A histidine sits in a loop of the target, just past a pair of aspartates and just ahead of a short strand. It belongs to an invasin domain 3-containing protein from Escherichia albertii, of which this sequence may be a single domain, and the binder facing it is a 125-residue nanobody. Every structure and outcome here is a computed prediction, plausible but never measured.

Target: MSLNSAITLDRTEYAAGELITVTVTLRDAQGNAVPDGAALLSGSSVTVEGADGPSGSWTGTDGTYTATWRAKTAGDDYHATLKL

Starting nanobody: EVQLLESGGGLVQPGGSLRLSCAASGRTDSIGIMGWFRQAPGKGREFVATIHWSGDITYYGDSVKGRFTISRDNSKNTAYLQMNSLRAEDTAVYYCAAADGLITLTRRPGYYDYWGQGTQVTVSS

Predicted complex (target, then binder):
Amino acid sequence: MSLNSAITLDRTEYAAGELITVTVTLRDAQGNAVPDGAALLSGSSVTVEGADGPSGSWTGTDGTYTATWRAKTAGDDYHATLKL
Amino acid sequence: EVQLLESGGGLVQPGGSLRLSCAASGRTDSIGIMGWFRQAPGKGREFVATIHWSGDITYYGDSVKGRFTISRDNSKNTAYLQMNSLRAEDTAVYYCAAADGLITLTRRPGYYDYWGQGTQVTVSS
């Protein structure tokens, strides 16, 4: 495996103004869940082009964390990227 | 520092099949997604398929859904495109692409960091 972590969106298509839920799973080099990952994800670590957000804090435990963005326009081509 | 090399292109009759391979070399440990795009003469580059590093999550262009299957073998750092039920409109140069880091699957070529040189697929009677 070249990576141990992942990022996903909850839908493939959104209406204008609809919430986009982004899920990040964080794993260390040994594949263990990263505790306290919400703090690591705060700020500008995750971007969703074309959406406003995040609309609050990252939440979650044991390596699985979520936050929401709001789609500016209707579309099926939203993407999330994570840089740590 | 990642190099992508496509293979498996060629001439095939309508209704036939081909399997394309894309071998990644260099610093491949952080490649999050690999995909295929194609470009027919006089047309823009069209998204074909993309696959997450986990191998379980895929995304297909509408024109190929149900006929093409993307897969990958992480032990070989290689992505595959199985192309079945080929049609004349599938004729194109097929490009492999890859992106570093954690990224959701995308059909936008601008999100892909590395590109191969392309392999020609021709579907003709």

Residues are numbered straight along each chain, with no antibody scheme. The histidine is the target's His79. The nanobody's CDR3 loop runs past it, making backbone hydrogen bonds to the target's Ala80 and Leu82 and offering arginines to Asp76 and Asp77. Every change is in the nanobody, and each mutant is built on the baseline, the best design so far.

With G101T and T106I, both in CDR3, the interface is likely worse than the baseline's. The binder's Gly101 only grazes the target's Leu3, while its Thr106 hydrogen-bonds to His79, which isoleucine's side chain cannot do. The mutant has no reliable placement on the target, so the cause stays open.

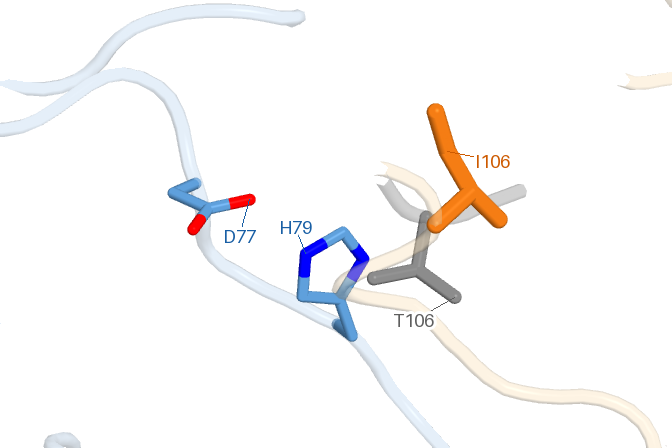
T106I laid onto the earlier design's pose near the target's Asp77 and His79, with the old side chain gray, the new one orange and target residues blue. In every panel, a dashed line is a polar contact in that particular model; the discussion ignores those that don't recur across predictions.

If S30Y and T104Y are engineered in, the target is expected to find the nanobody a looser partner. Ser30, in CDR1, hardly reaches the target's Leu3, but Thr104, in CDR3, nestles against its Ile7, Thr8, Leu9 and Ala80. A tyrosine ring may be too much for that space, although the docking is uncertain and either change could be responsible.

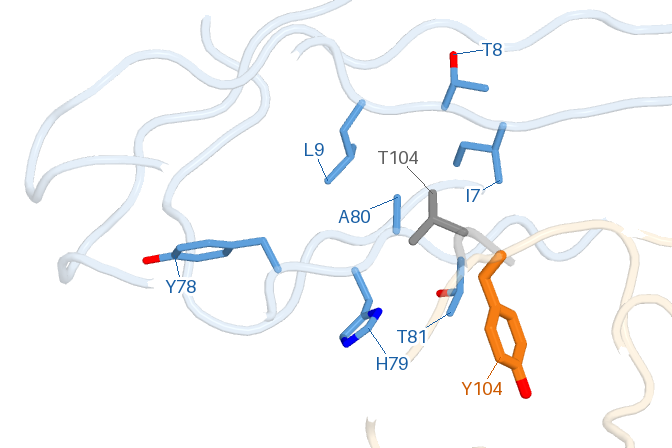
T104Y among the target's Ile7, Thr8, Leu9, His79 and Ala80.

The binder is altered by Y111A, and its predicted grip stays about as it was. Tyr111, late in CDR3, hydrogen-bonds to the target's Glu49 and leans on Thr81. Removing the ring might be expected to cost something, but the mutant's position is too doubtful to show why it does not. The starting design remains the baseline.

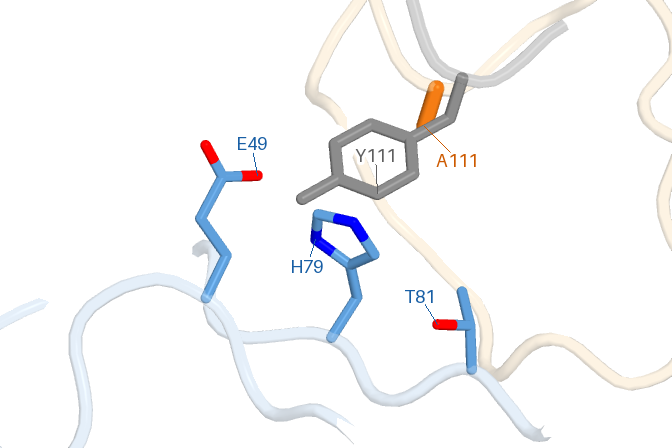
Y111A near the target's Glu49, His79 and Thr81.

With H52Y and L102I installed, the nanobody is predicted to be a superior binder. In CDR2, His52 merely brushes the target's Ala6, whereas the longer tyrosine hydrogen-bonds to the backbone of Ile7 and rests on Thr8. In CDR3, Ile102 keeps leucine's contacts with the target's Ser5, Ile7 and Leu82, including the backbone bond, and adds Ala6. Its neighbor Ile103 also picks up the target's His79. Either change could be helping, and both enter the baseline.

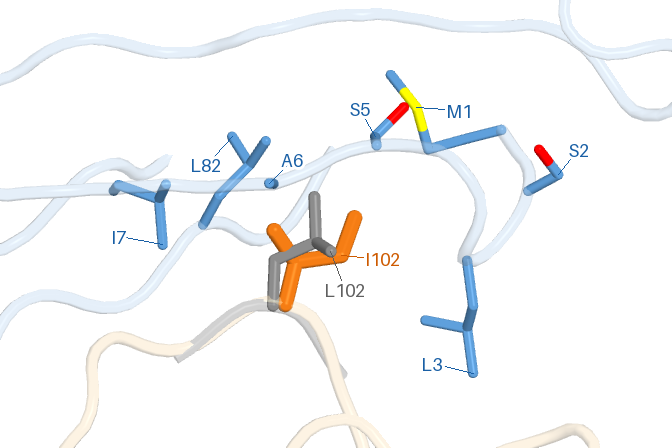
L102I beside the target's Ser5, Ala6, Ile7 and Leu82.

Once T104A is adopted, the modelled nanobody binds more loosely. Alanine keeps the backbone-to-backbone bond with the target's Ala80, but loses threonine's second bond to that residue, a bond to His79, and contact with Ile7, Thr8 and Leu9. The binder's Ile102 newly reaches the target's Leu3, apparently too little to make up for the missing hydroxyl and packing.

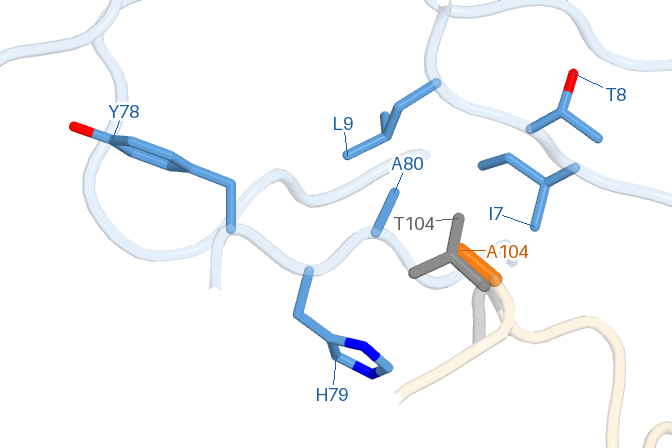
T104A with the target's Ile7, Thr8, Leu9, His79 and Ala80.

For T106I with Y111I, the interface is likely far worse than the baseline's. Both original residues lie against the target's His79, and the binder's Tyr111 also bonds to Glu49. Two branched, nonpolar side chains may sit badly around the histidine, but the model cannot settle on a complex. Isoleucine at 106 has now appeared in two weaker mutants, though never alone.

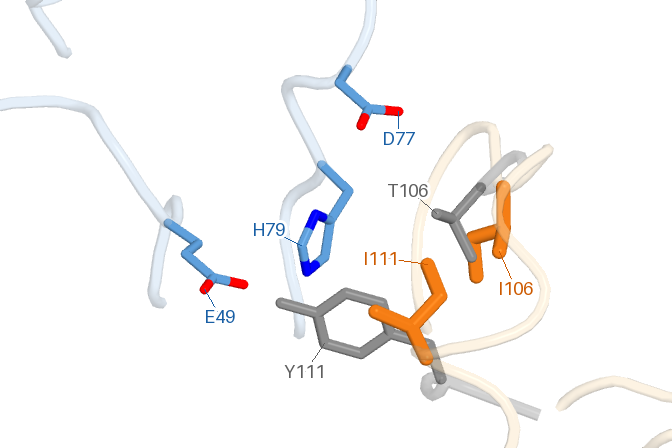
Y111I and T106I around the target's Glu49, Asp77 and His79.

Engineer in T104S and Y111A, and the target should find the nanobody a tighter partner, by prediction. Serine gives up the target's Thr8, Leu9 and His79, yet holds on to Ile7 and both hydrogen bonds to Ala80, which suggests that the hydroxyl matters more than threonine's methyl. The binder's Ala111 loses the bond to Glu49 but still touches His79, and its Arg107 settles against Asp76. Y111A alone looked neutral, but on an earlier baseline and with doubtful docking, so the credit stays with the pair. Both are carried forward.

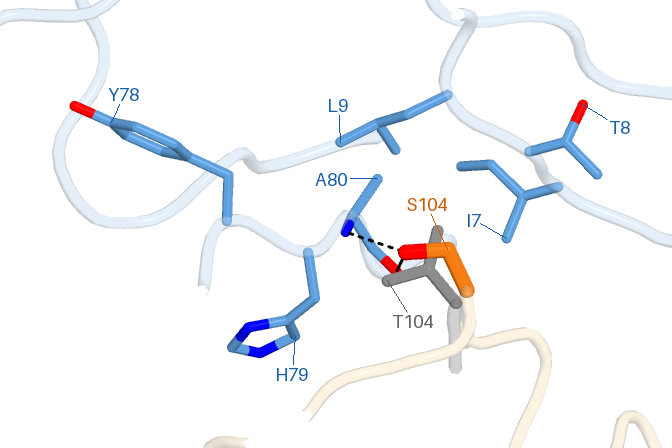
T104S next to the target's Ile7, His79 and Ala80.

Altered by I103L, the binder has a looser predicted grip. This CDR3 side chain trades the target's His79 for Thr81. The two amino acids are isomers, so shape is the probable issue: isoleucine branches next to the backbone, which generally suits an extended chain and may hold it closer to the histidine.

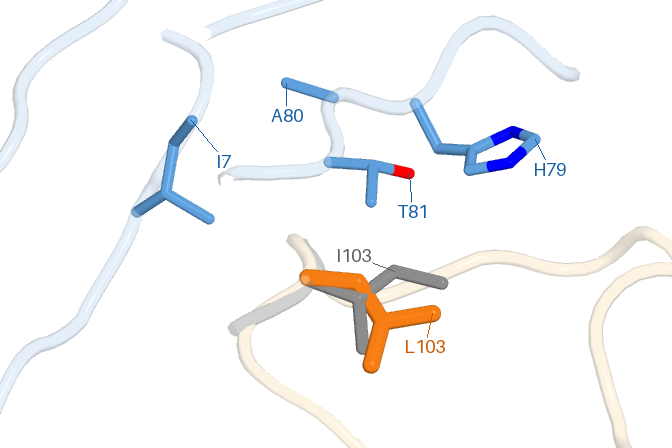
I103L alongside the target's His79, Ala80 and Thr81.

With I102M and L105R in place, the nanobody is expected to be a far inferior binder. Its Ile102 fits among the target's Ser5, Ala6, Ile7 and Leu82, while its Leu105 only skims Tyr78 and His79. Methionine is longer and more flexible, and arginine adds a charge just before two other arginines. With no trustworthy complex to inspect, neither can be singled out.

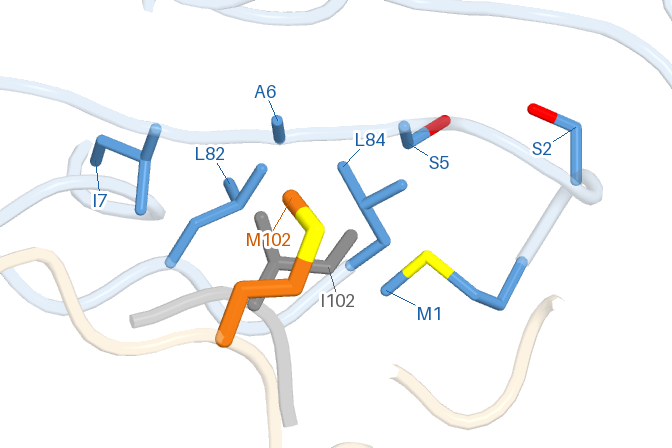
I102M facing the target's Ser5, Ala6, Ile7 and Leu82.

The I102Y mutant binds more loosely in the model. The backbone bond to the target's Leu82 survives, as does contact with Ser5, but the ring reaches Met1 and leaves Ala6 and Ile7. This spot seems to suit a compact aliphatic group better than a long aromatic one.

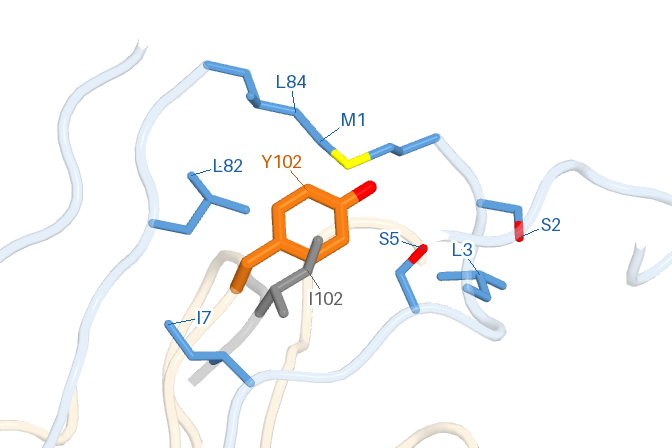
I102Y near the target's Met1, Ser5, Ile7 and Leu82.

I102V together with R108S likely gives a worse interface than the baseline. Valine, one carbon shorter, keeps the target's Ala6 and Leu82 but lets go of Ser5 and Ile7. Serine at 108 still touches the target's Asp77, but cannot make arginine's salt bridges to it and to Glu49. The binder's Tyr59, Ile103 and Arg107 each lose a contact too. Thinner packing and lost charge pairing are both plausible causes.

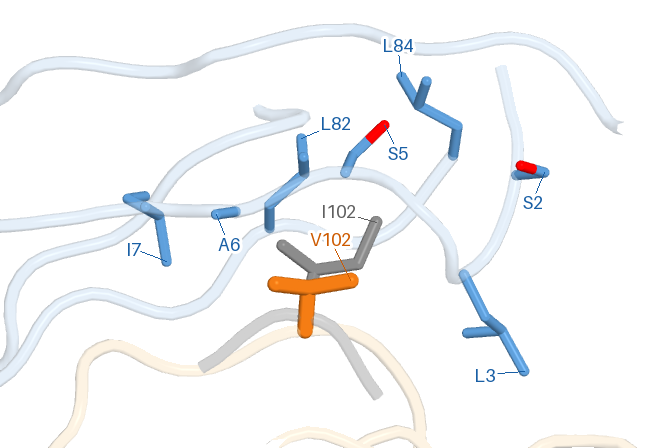
I102V with the target's Ser5, Ala6, Ile7 and Leu82.

If S30D and S104N are built in, the target is predicted to find the nanobody a far looser partner. The binder's Asp30 makes no lasting contact. Its Asn104 keeps the bonds to the target's Ala80 and adds one to the backbone of Tyr78, but the whole nanobody moves. Its Ser54 and Leu105 gain contacts, while its Tyr52 loses the bond to Ile7, Tyr59 leaves Thr12 and Ile103 leaves His79. Whichever change drives the movement, an extra local bond does not appear to pay for it.

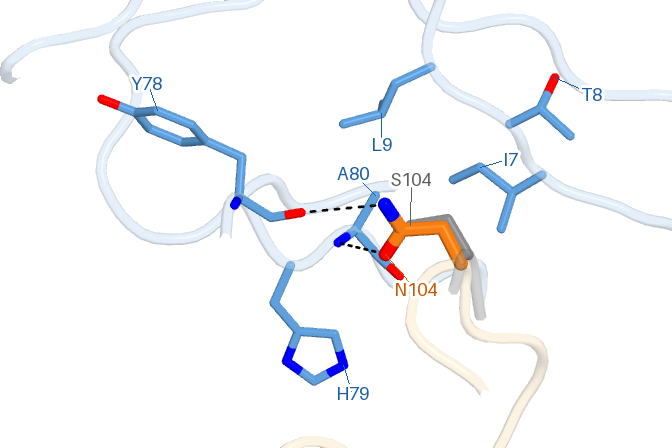
S104N by the target's Ile7, Tyr78, His79 and Ala80.

The binder is altered by Y59G, and its computed grip tightens. Tyr59, on the CDR2 side, rests on the target's Thr12 and hydrogen-bonds to the backbone of Asp76, while glycine has no persistent contact at all. The contacts do not explain the gain, though removing the ring might let nearby loops settle more comfortably. Gly59 joins the baseline.

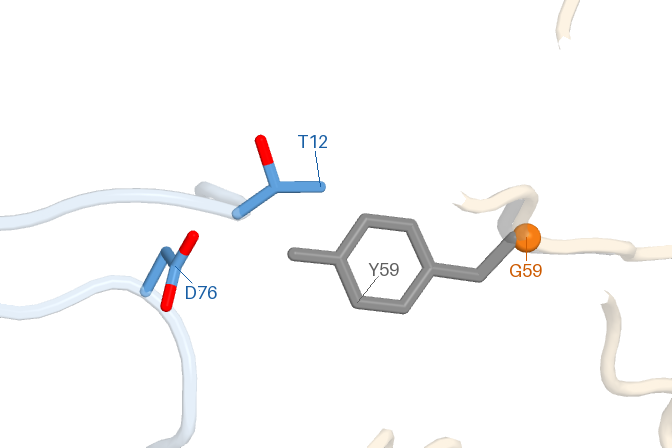
Y59G opposite the target's Thr12 and Asp76.

With S104W installed, the nanobody is a far inferior binder in the model. Tryptophan touches the target's Thr8, Leu9 and His79 and keeps the backbone pairing with Ala80, but loses Ile7 and the second bond to Ala80. The binder's Arg107 also loses its packing against Asp76. As with alanine, the hydroxyl is gone, and here the bulk probably disturbs the loop as well.

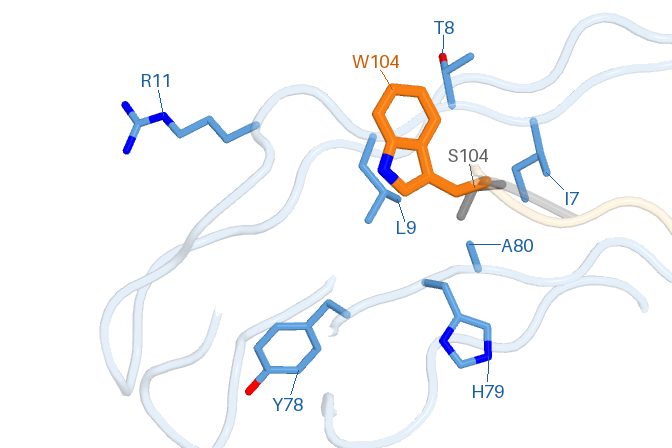
S104W amid the target's Ile7, Thr8, Leu9, His79 and Ala80.

Once R107K is adopted, the nanobody is expected to bind much as before. Lysine lies against the target's Asp76 and Asp77 and forms the salt bridge to Asp76, just as arginine does, although the binder's Ala111 slips off His79. Either long, positive side chain seems to serve, and the baseline keeps arginine.

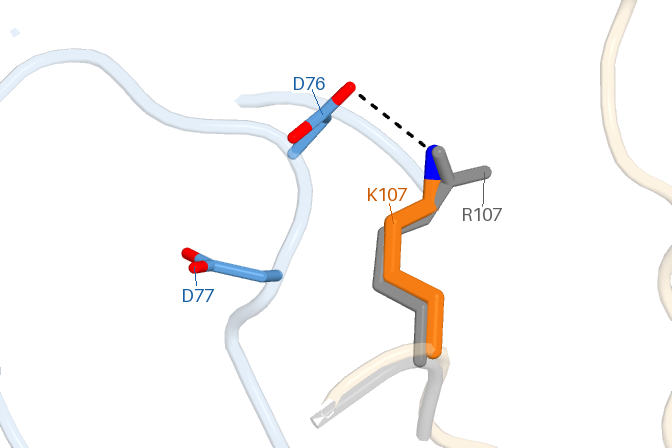
R107K against the target's Asp76 and Asp77.

With R107H, the predicted interface is far worse than the baseline's. Histidine is shorter than arginine or lysine and mostly uncharged at neutral pH, so it is a poor match for the target's Asp76 and Asp77. The mutant cannot be placed with confidence, but a lost salt bridge would fit both results at this position.

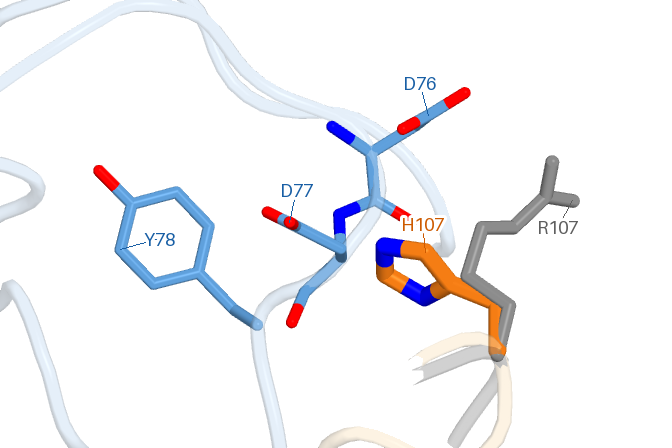
R107H laid onto the earlier design's pose near the target's Asp76, Asp77 and Tyr78.

If I31L and I103W are introduced, the target is expected to find the nanobody a far looser partner. Ile31, in CDR1, has only a glancing contact with the target's Leu3, while Ile103 lies across His79 and Thr81. Tryptophan is the more drastic change and may overcrowd that surface, but the docking is unresolved and the CDR1 change cannot be cleared.

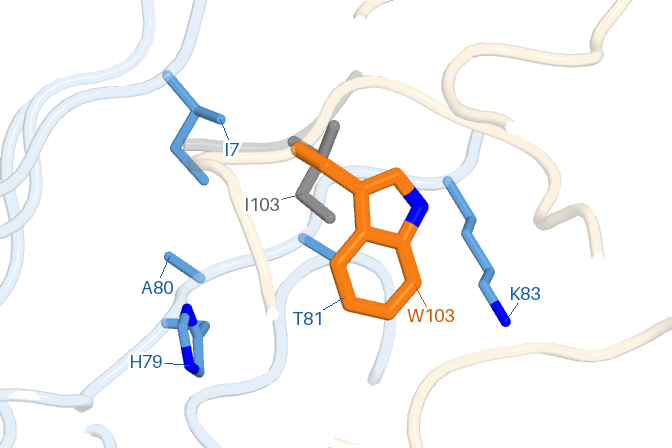
I103W over the target's His79, Thr81 and Lys83.

Altered by T106A, the binder has a tighter predicted grip. Threonine and alanine both rest against the target's His79, and the hydrogen bond seen in the starting design is already absent from this baseline. The contacts give no clear reason for the gain, but a smaller group may fit more easily beside the ring, which would agree with the two isoleucine mutants. Ala106 is kept.

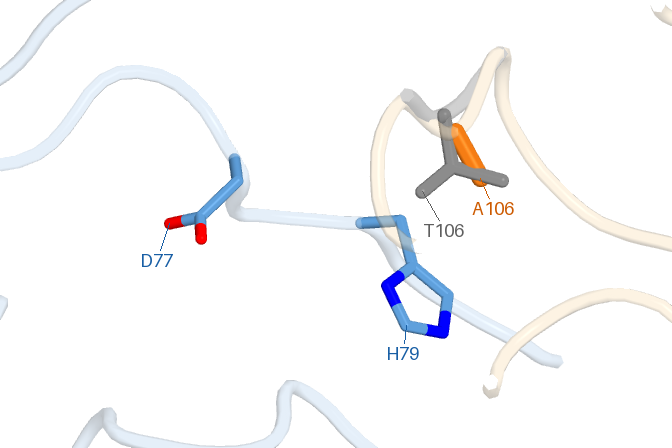
T106A beside the target's Asp77 and His79.

That mutant is the best design overall. It carries H52Y, Y59G, L102I, T104S, T106A and Y111A, and is predicted to bind far better than the start, with a confidently modelled interface.

Final nanobody: EVQLLESGGGLVQPGGSLRLSCAASGRTDSIGIMGWFRQAPGKGREFVATIYWSGDITGYGDSVKGRFTISRDNSKNTAYLQMNSLRAEDTAVYYCAAADGIISLARRPGAYDYWGQGTQVTVSS

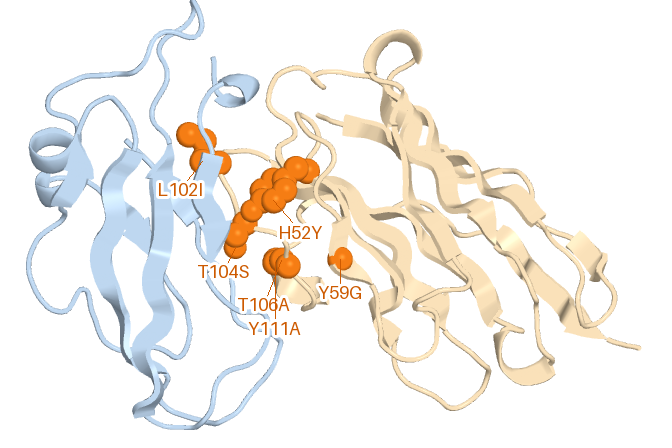
The whole final complex, with the target pale blue, the binder pale orange and the side chains that differ from the start as orange spheres.

For this target, the predictions favor a CDR3 that pairs its backbone with Ala80 and Leu82 through binder positions 104 and 102. They favor isoleucine at 102, against the target's Ser5, Ala6, Ile7 and Leu82, and again at 103, across His79 and Thr81. Position 104 does best with a small hydroxyl-bearing side chain that makes a second bond to Ala80. The target's aspartates call for arginine or lysine at 107, and probably arginine at 108. Tyrosine at 52 supplies a bond to the target's Ile7 backbone, though its benefit is seen only together with Ile102.

Around that core, the predictions lean toward less bulk: alanine at 106, glycine at 59 and, less certainly, alanine at 111. They disfavor large rings at 102 and 104 and probably at 103, leucine at 103, alanine at 104, histidine at 107 and, tentatively, isoleucine at 106 next to the target's His79.